# Mutating a minibinder against a Beggiatoa PpiC domain-containing protein

Target, a PpiC domain-containing protein from Beggiatoa: MLKLPYYCCFSLLLLLGACGGGEAVKEETTSTQSSTTATPETATTQQETYEYHIFHILIATPRGISAADSASLQEQADRVLKMVKGGENFQGVAATVSSGSSAETGGDLGWRTAREIPSLFTDTVKTMQVGDVSDLIRNESGFHIIKLADKRPSQRK

Starting minibinder, 90 residues: DLIYIIRRRMERFRYNSYYYRFFNRIYYRARKYENYEDQLLLLLVGLQTMLQRIRRRRRNNGELTEEEQEFERELKKMIREVEEELKKRR

The site centers on two helical stretches of the target. One carries E75, Q76, R79 and M83, and the other T96 and V97, with E88, S99 and E104 in nearby loops. The binder faces them mainly with its second and third helices.

All structures and outcomes here come from computer predictions of the complex and its interface, not from measurement. Each round mutates the baseline, the best design so far, and is compared with it. Mutations are always in the binder.

## Round 1: L41Y

L41, on helix 3, lies against the target's Q76 and R79. With tyrosine here, the design is predicted to bind far worse. No reliable complex emerges, perhaps because this arrangement leaves too little room for a ring.

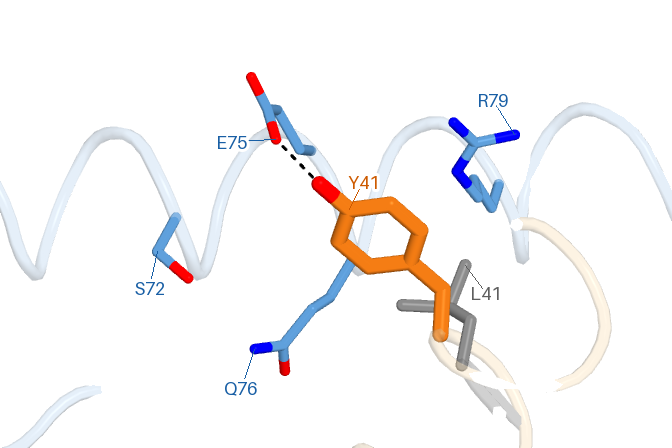
L41Y near target S72, E75, Q76 and R79, with the old side chain gray, the new one orange and target residues blue. Here and below, any dashes link polar atoms that lie close in one sampled model; the discussion ignores those that don't recur across predictions.

## Round 2: Y33G

Y33, in the loop between helices 2 and 3, contacts the target's M83 and E88 and hydrogen-bonds to E88. Removing its side chain gives a predicted gain, and Y33G enters the baseline.

Glycine only grazes E88, but the backbone of binder E34 now hydrogen-bonds to it, despite their like charges, and binder L41 reaches M83. A smaller, more flexible residue may let its neighbors settle closer.

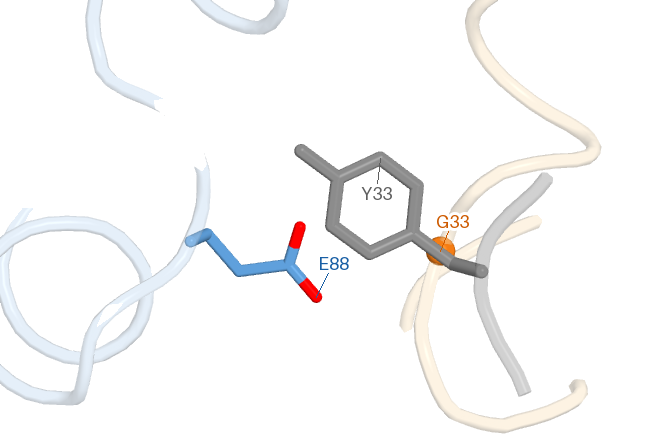
Y33G beside target E88, with the two binders superposed.

## Round 3: D38F and V45I

On helix 3, D38 touches the target's M83 and sits near the like-charged E88, while V45 nestles against I59, Q76 and V97. Predicted affinity decreases sharply, and the binder's placement becomes uncertain. Both mutations add bulk and could crowd the interface, but their effects cannot be separated.

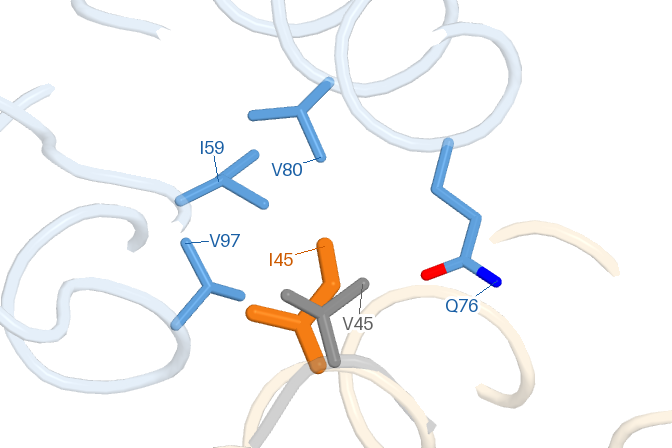
V45I among target I59, Q76, V80 and V97, with the designs superposed.

## Round 4: L44Y

L44, also on helix 3, rests against the target's Q76. Tyrosine brings a large predicted loss. With no dependable model of the complex, a poor fit of the ring beside Q76 is only a guess.

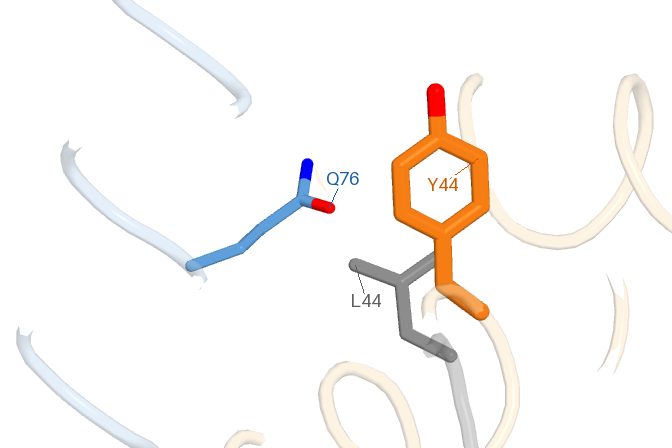
L44Y next to target Q76.

## Round 5: Q48N

Q48, a turn farther along, brushes the target's L73 and Q76. The shorter asparagine is predicted to bind more weakly, even though it forms a hydrogen bond to Q76. The contacts do not explain the loss, but they show that an added hydrogen bond need not improve a design.

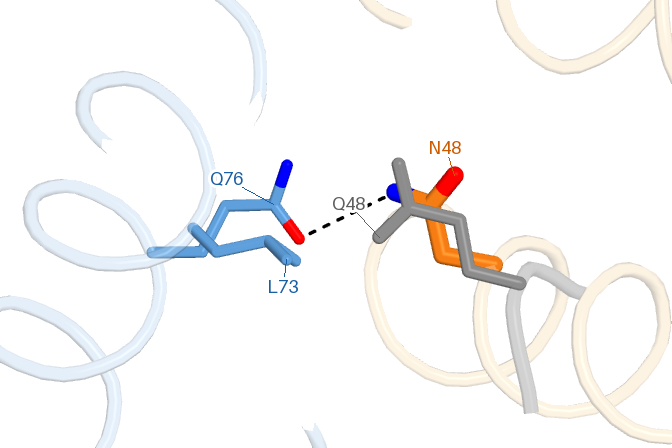
Q48N with target L73 and Q76.

## Round 6: E37Y and R90N

E37, on helix 3, now makes only slight contact with the target's R79. The binder's last residue, R90, forms a salt bridge with E75 while lying near the like-charged R79. The double mutant is predicted to bind much worse and has no well-defined position on the target. Each mutation removes a charge complementary to a nearby target residue, so either could contribute.

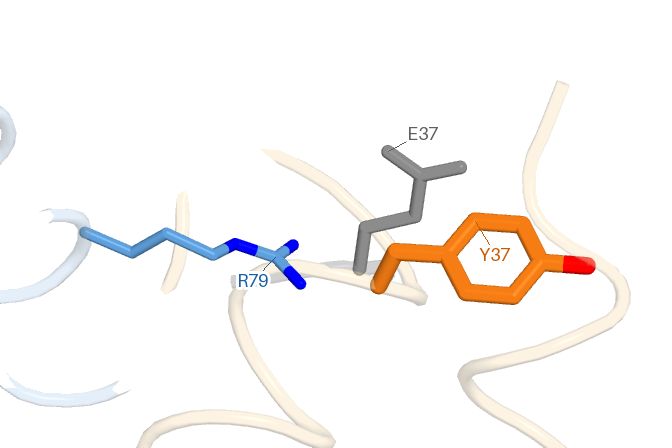
E37Y near target R79, with the designs superposed.

## Round 7: Y19F

Y19, on helix 2, has no lasting contact with the target, and phenylalanine removes only its hydroxyl. The result is a large predicted loss, with no trustworthy binding arrangement. Interface contacts offer no explanation.

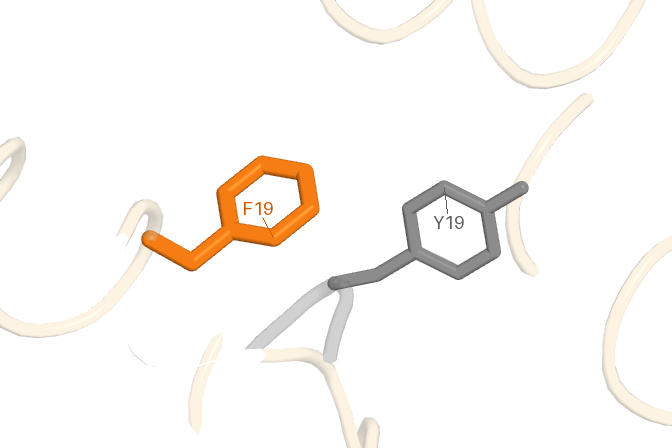
Y19F in superposed designs, with no target residue close enough to draw.

## Round 8: T49Y and Q52K

These helix 3 residues both hydrogen-bond to the target's S99. T49 also bonds to the backbone of V97, and Q52 to that of A60. Predicted affinity falls steeply, and the complex cannot be modelled with confidence. A bulky ring and a charged amine may be poor substitutes for neutral groups that fit these partners, though neither is tested alone.

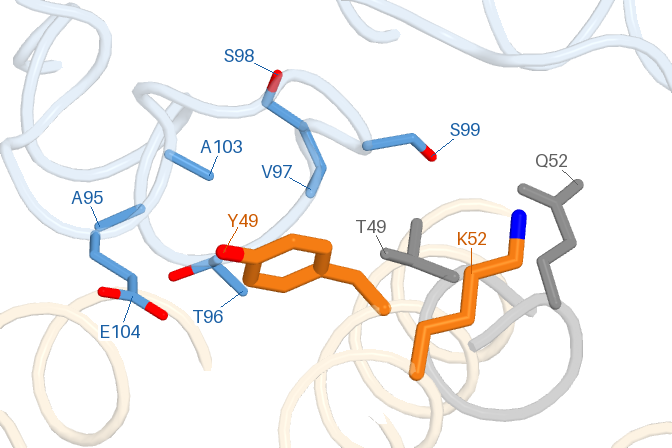
T49Y and Q52K beside target A95 through S99, A103 and E104.

## Round 9: L41H

In the current baseline, L41 is surrounded by the target's Q76, R79, V80 and M83. The histidine variant is predicted to bind far more weakly and finds no convincing placement. As in round 1, a rigid ring with polar atoms may not suit the partly nonpolar space that leucine fills in this pose.

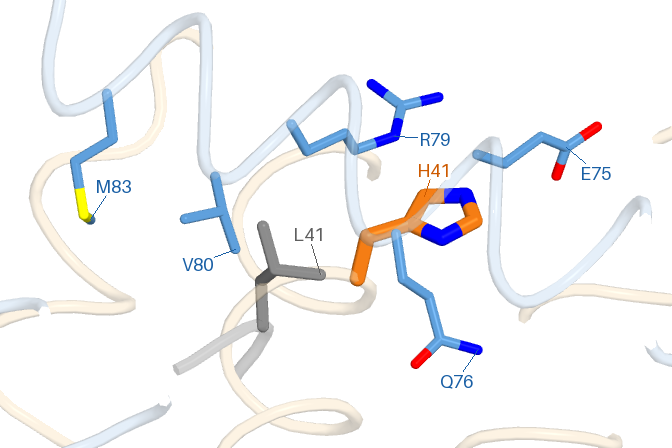
L41H amid target E75, Q76, R79, V80 and M83.

## Round 10: T49G and R53I

T49 hydrogen-bonds to the target's V97 backbone and S99, whereas R53, farther along helix 3, has no persistent partner in this baseline. Together the mutations give a predicted loss.

G49 scarcely reaches S99, I53 gains no steady contact, and binder Q52 loses its hydrogen bonds to A60 and S99. Removing the threonine plausibly loosens this polar network, although R53I may share responsibility.

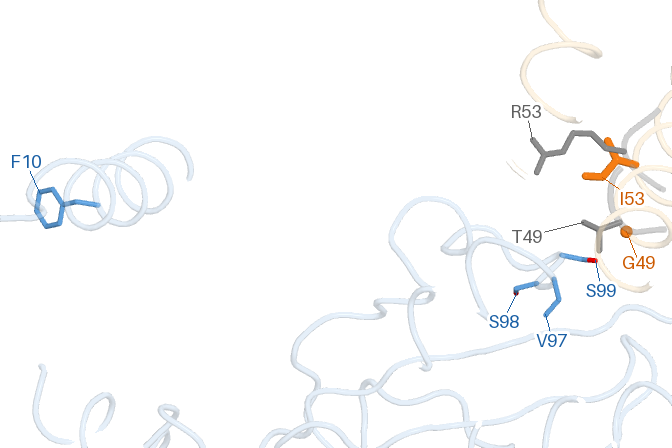
T49G and R53I with target F10, V97, S98 and S99.

## Round 11: Y18R and R29Q

On helix 2, Y18 touches the target's Y6, and R29 lies across A95 and T96. This pair is predicted to bind far more tightly, and both mutations join Y33G in the baseline.

The binder shifts on the target. R18 has no stable contact, while Q29 meets M83, V93 and T96 and hydrogen-bonds to T96. Binder F22 and I26 also come against T96, and K32 against E88. Binder E34 leaves E88, losing both its backbone hydrogen bond and the like-charge encounter, and D38 leaves M83. A shorter, neutral residue at 29 may seat helix 2 better, but this round alone cannot divide the credit.

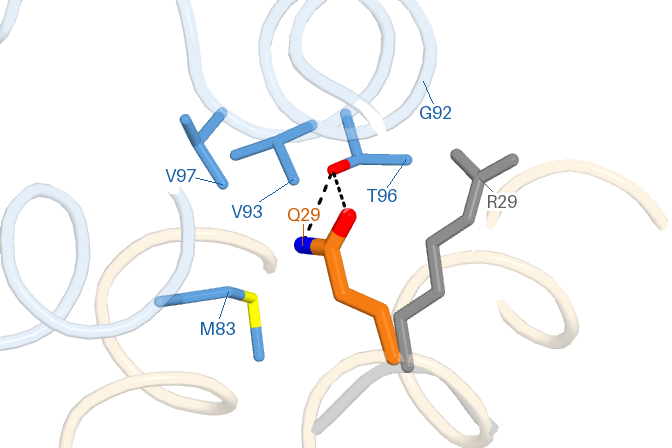
R29Q with target M83, G92, V93, T96 and V97, with the two binders superposed.

## Round 12: Y19F

Y19 still has no steady target contact in the shifted pose. Phenylalanine is again predicted to bind much worse.

F19 makes no lasting contact either, yet the binder moves: F22 leaves the target's T96, and Q29 leaves M83 and V93. The hydroxyl may help organize the binder itself, an indirect role that would fit both tests of this mutation.

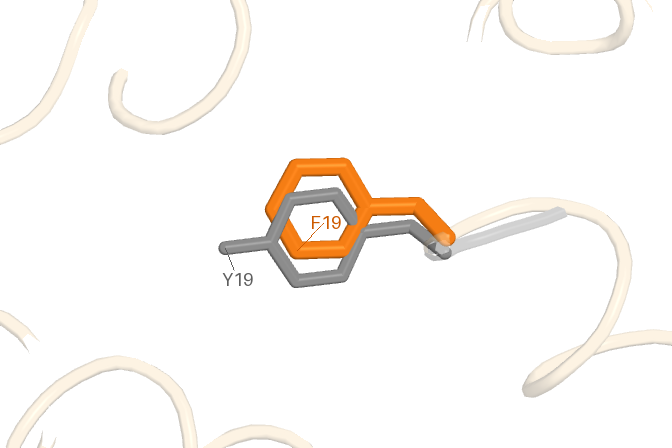
Y19F with the two binders superposed and no target residue near enough to show.

## Round 13: L41Y

L41 now lies against the target's E75 and R79. With tyrosine, predicted affinity increases, and L41Y is added to the baseline.

The ring spans E75, Q76 and R79. Binder E37 gains a salt bridge with R79, and R25 reaches T96, while Q29 packs less closely there. The mutation is the same as in round 1, but its surroundings differ. The shift seems to have moved position 41 away from V80 and M83 to a more open, polar surface, where a ring can lie along long side chains.

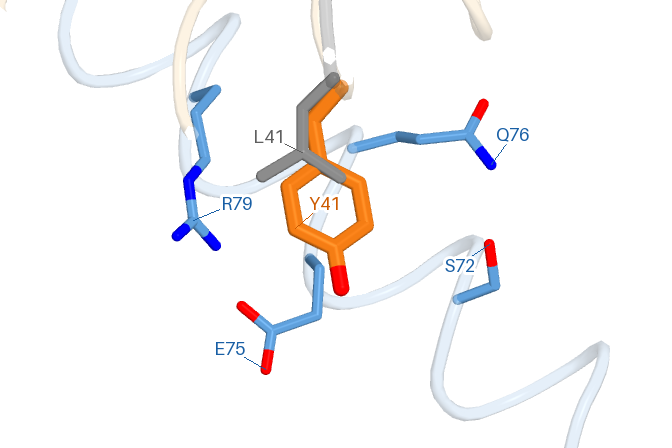
L41Y alongside target S72, E75, Q76 and R79.

## Round 14: G33F and D38N

G33 lightly touches the target's M83, and D38 now forms salt bridges with R79 and K82. Mutating both produces a large predicted loss, leaving the binding mode unresolved. Phenylalanine restores bulk that round 2 removed, and asparagine removes the charge behind those salt bridges. Either could account for the result.

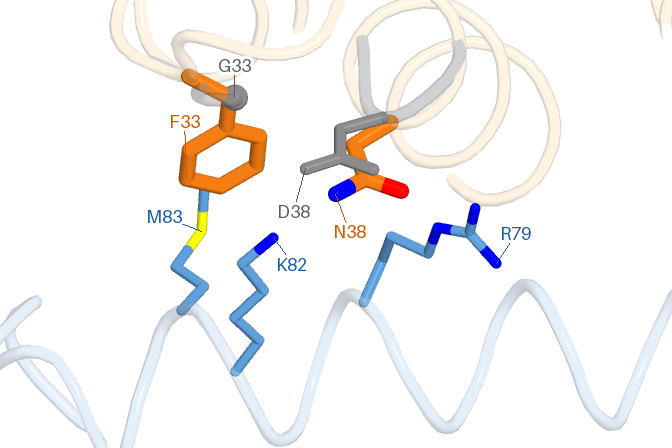
D38N and G33F near target R79, K82 and M83, with the designs superposed.

## Round 15: R18Y

R18 has no regular partner on the target. Restoring the original tyrosine leaves predicted affinity essentially unchanged, so the baseline keeps arginine.

Y18 merely skims the target's E104. Position 18 appears to matter little here, which points to R29Q as the main source of the predicted gain in round 11.

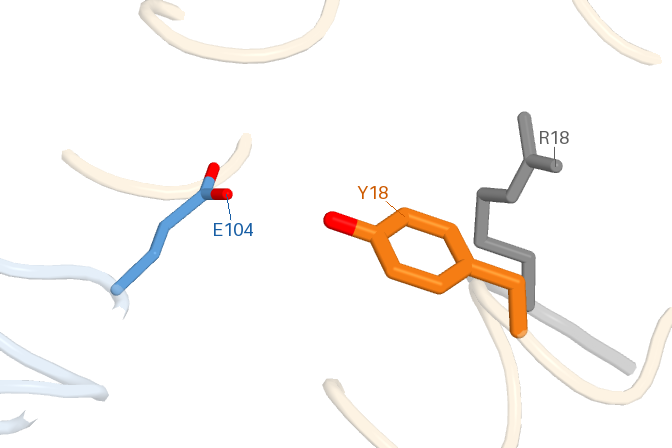
R18Y near target E104.

## Round 16: V45T

V45 sits against the target's Q76 and V97. The threonine variant is predicted to bind about as well, and valine stays.

T45 keeps both contacts and adds a hydrogen bond to Q76. Threonine has nearly the shape of valine, and the new bond may just offset the cost of taking a hydroxyl out of water.

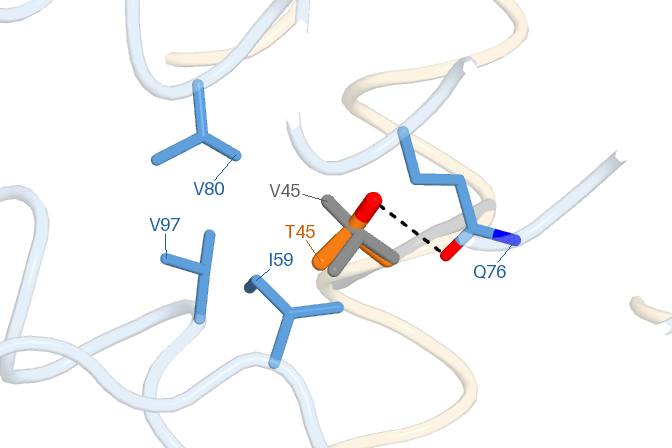
V45T among target I59, Q76, V80 and V97.

## Round 17: Q48L and R90H

Q48 is in marginal contact with the target's L73 and Q76, as R90 is with E75. The combination is predicted to bind far more weakly.

Neither new residue holds a steady contact, and binder R25 loses touch with T96. These small changes do not explain so large an effect or show which mutation causes it.

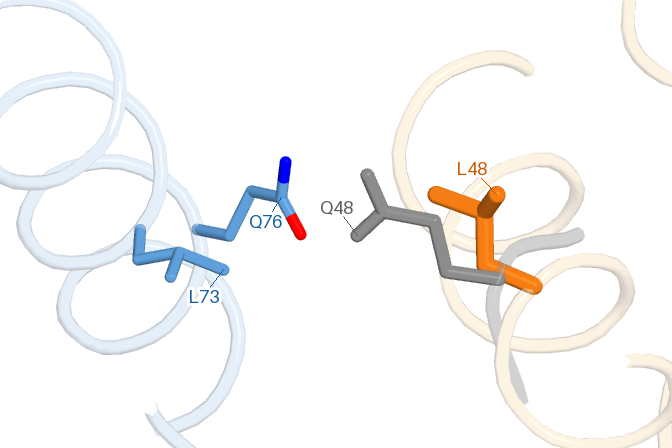
Q48L with target L73 and Q76.

## The final design

The best design is the baseline from round 13, carrying Y18R, R29Q, Y33G and L41Y. It has a confidently modelled interface and is predicted to bind far better than the starting binder.

Final sequence: DLIYIIRRRMERFRYNSRYYRFFNRIYYQARKGENYEDQLYLLLVGLQTMLQRIRRRRRNNGELTEEEQEFERELKKMIREVEEELKKRR

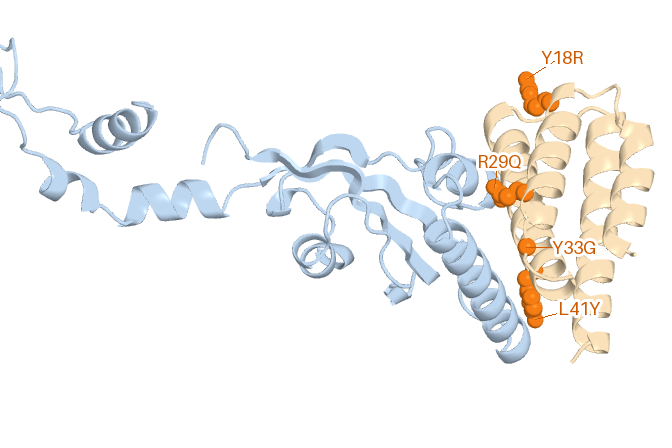
The whole final complex, with the target pale blue, the binder pale orange and side chains that differ from the start as orange spheres.

## What the target wants from a binder

On binder helix 2, the predictions favor F22, R25 and I26 gathered around the target's T96, with a neutral glutamine at 29 hydrogen-bonding to it and contacting M83 and V93. They prefer glycine to tyrosine at loop position 33. Nearby, the modelled charges are complementary: binder K32 pairs with E88, while acidic E34, E37 and D38 engage the target's R79 and K82.

Along binder helix 3, the predictions favor tyrosine at 41, but only in the shifted pose. Leucines at 42 and 44 supply nonpolar contact, and a small branched residue, valine or threonine, suits 45. Neutral polar T49 and Q52 hydrogen-bond to the target's V97 backbone and S99, respectively, and R53 to the backbone of A95.

The predictions argue against phenylalanine at 19 and asparagine at 48, although the original residues touch the target little or not at all, and against rings at 41 and 44 in the earlier pose. Replacing E37, D38, T49 or Q52 also looks risky, though that evidence comes only from paired mutations. Above all, the favored side chain depends on how the binder sits, so a mutation can be worth revisiting after the pose changes.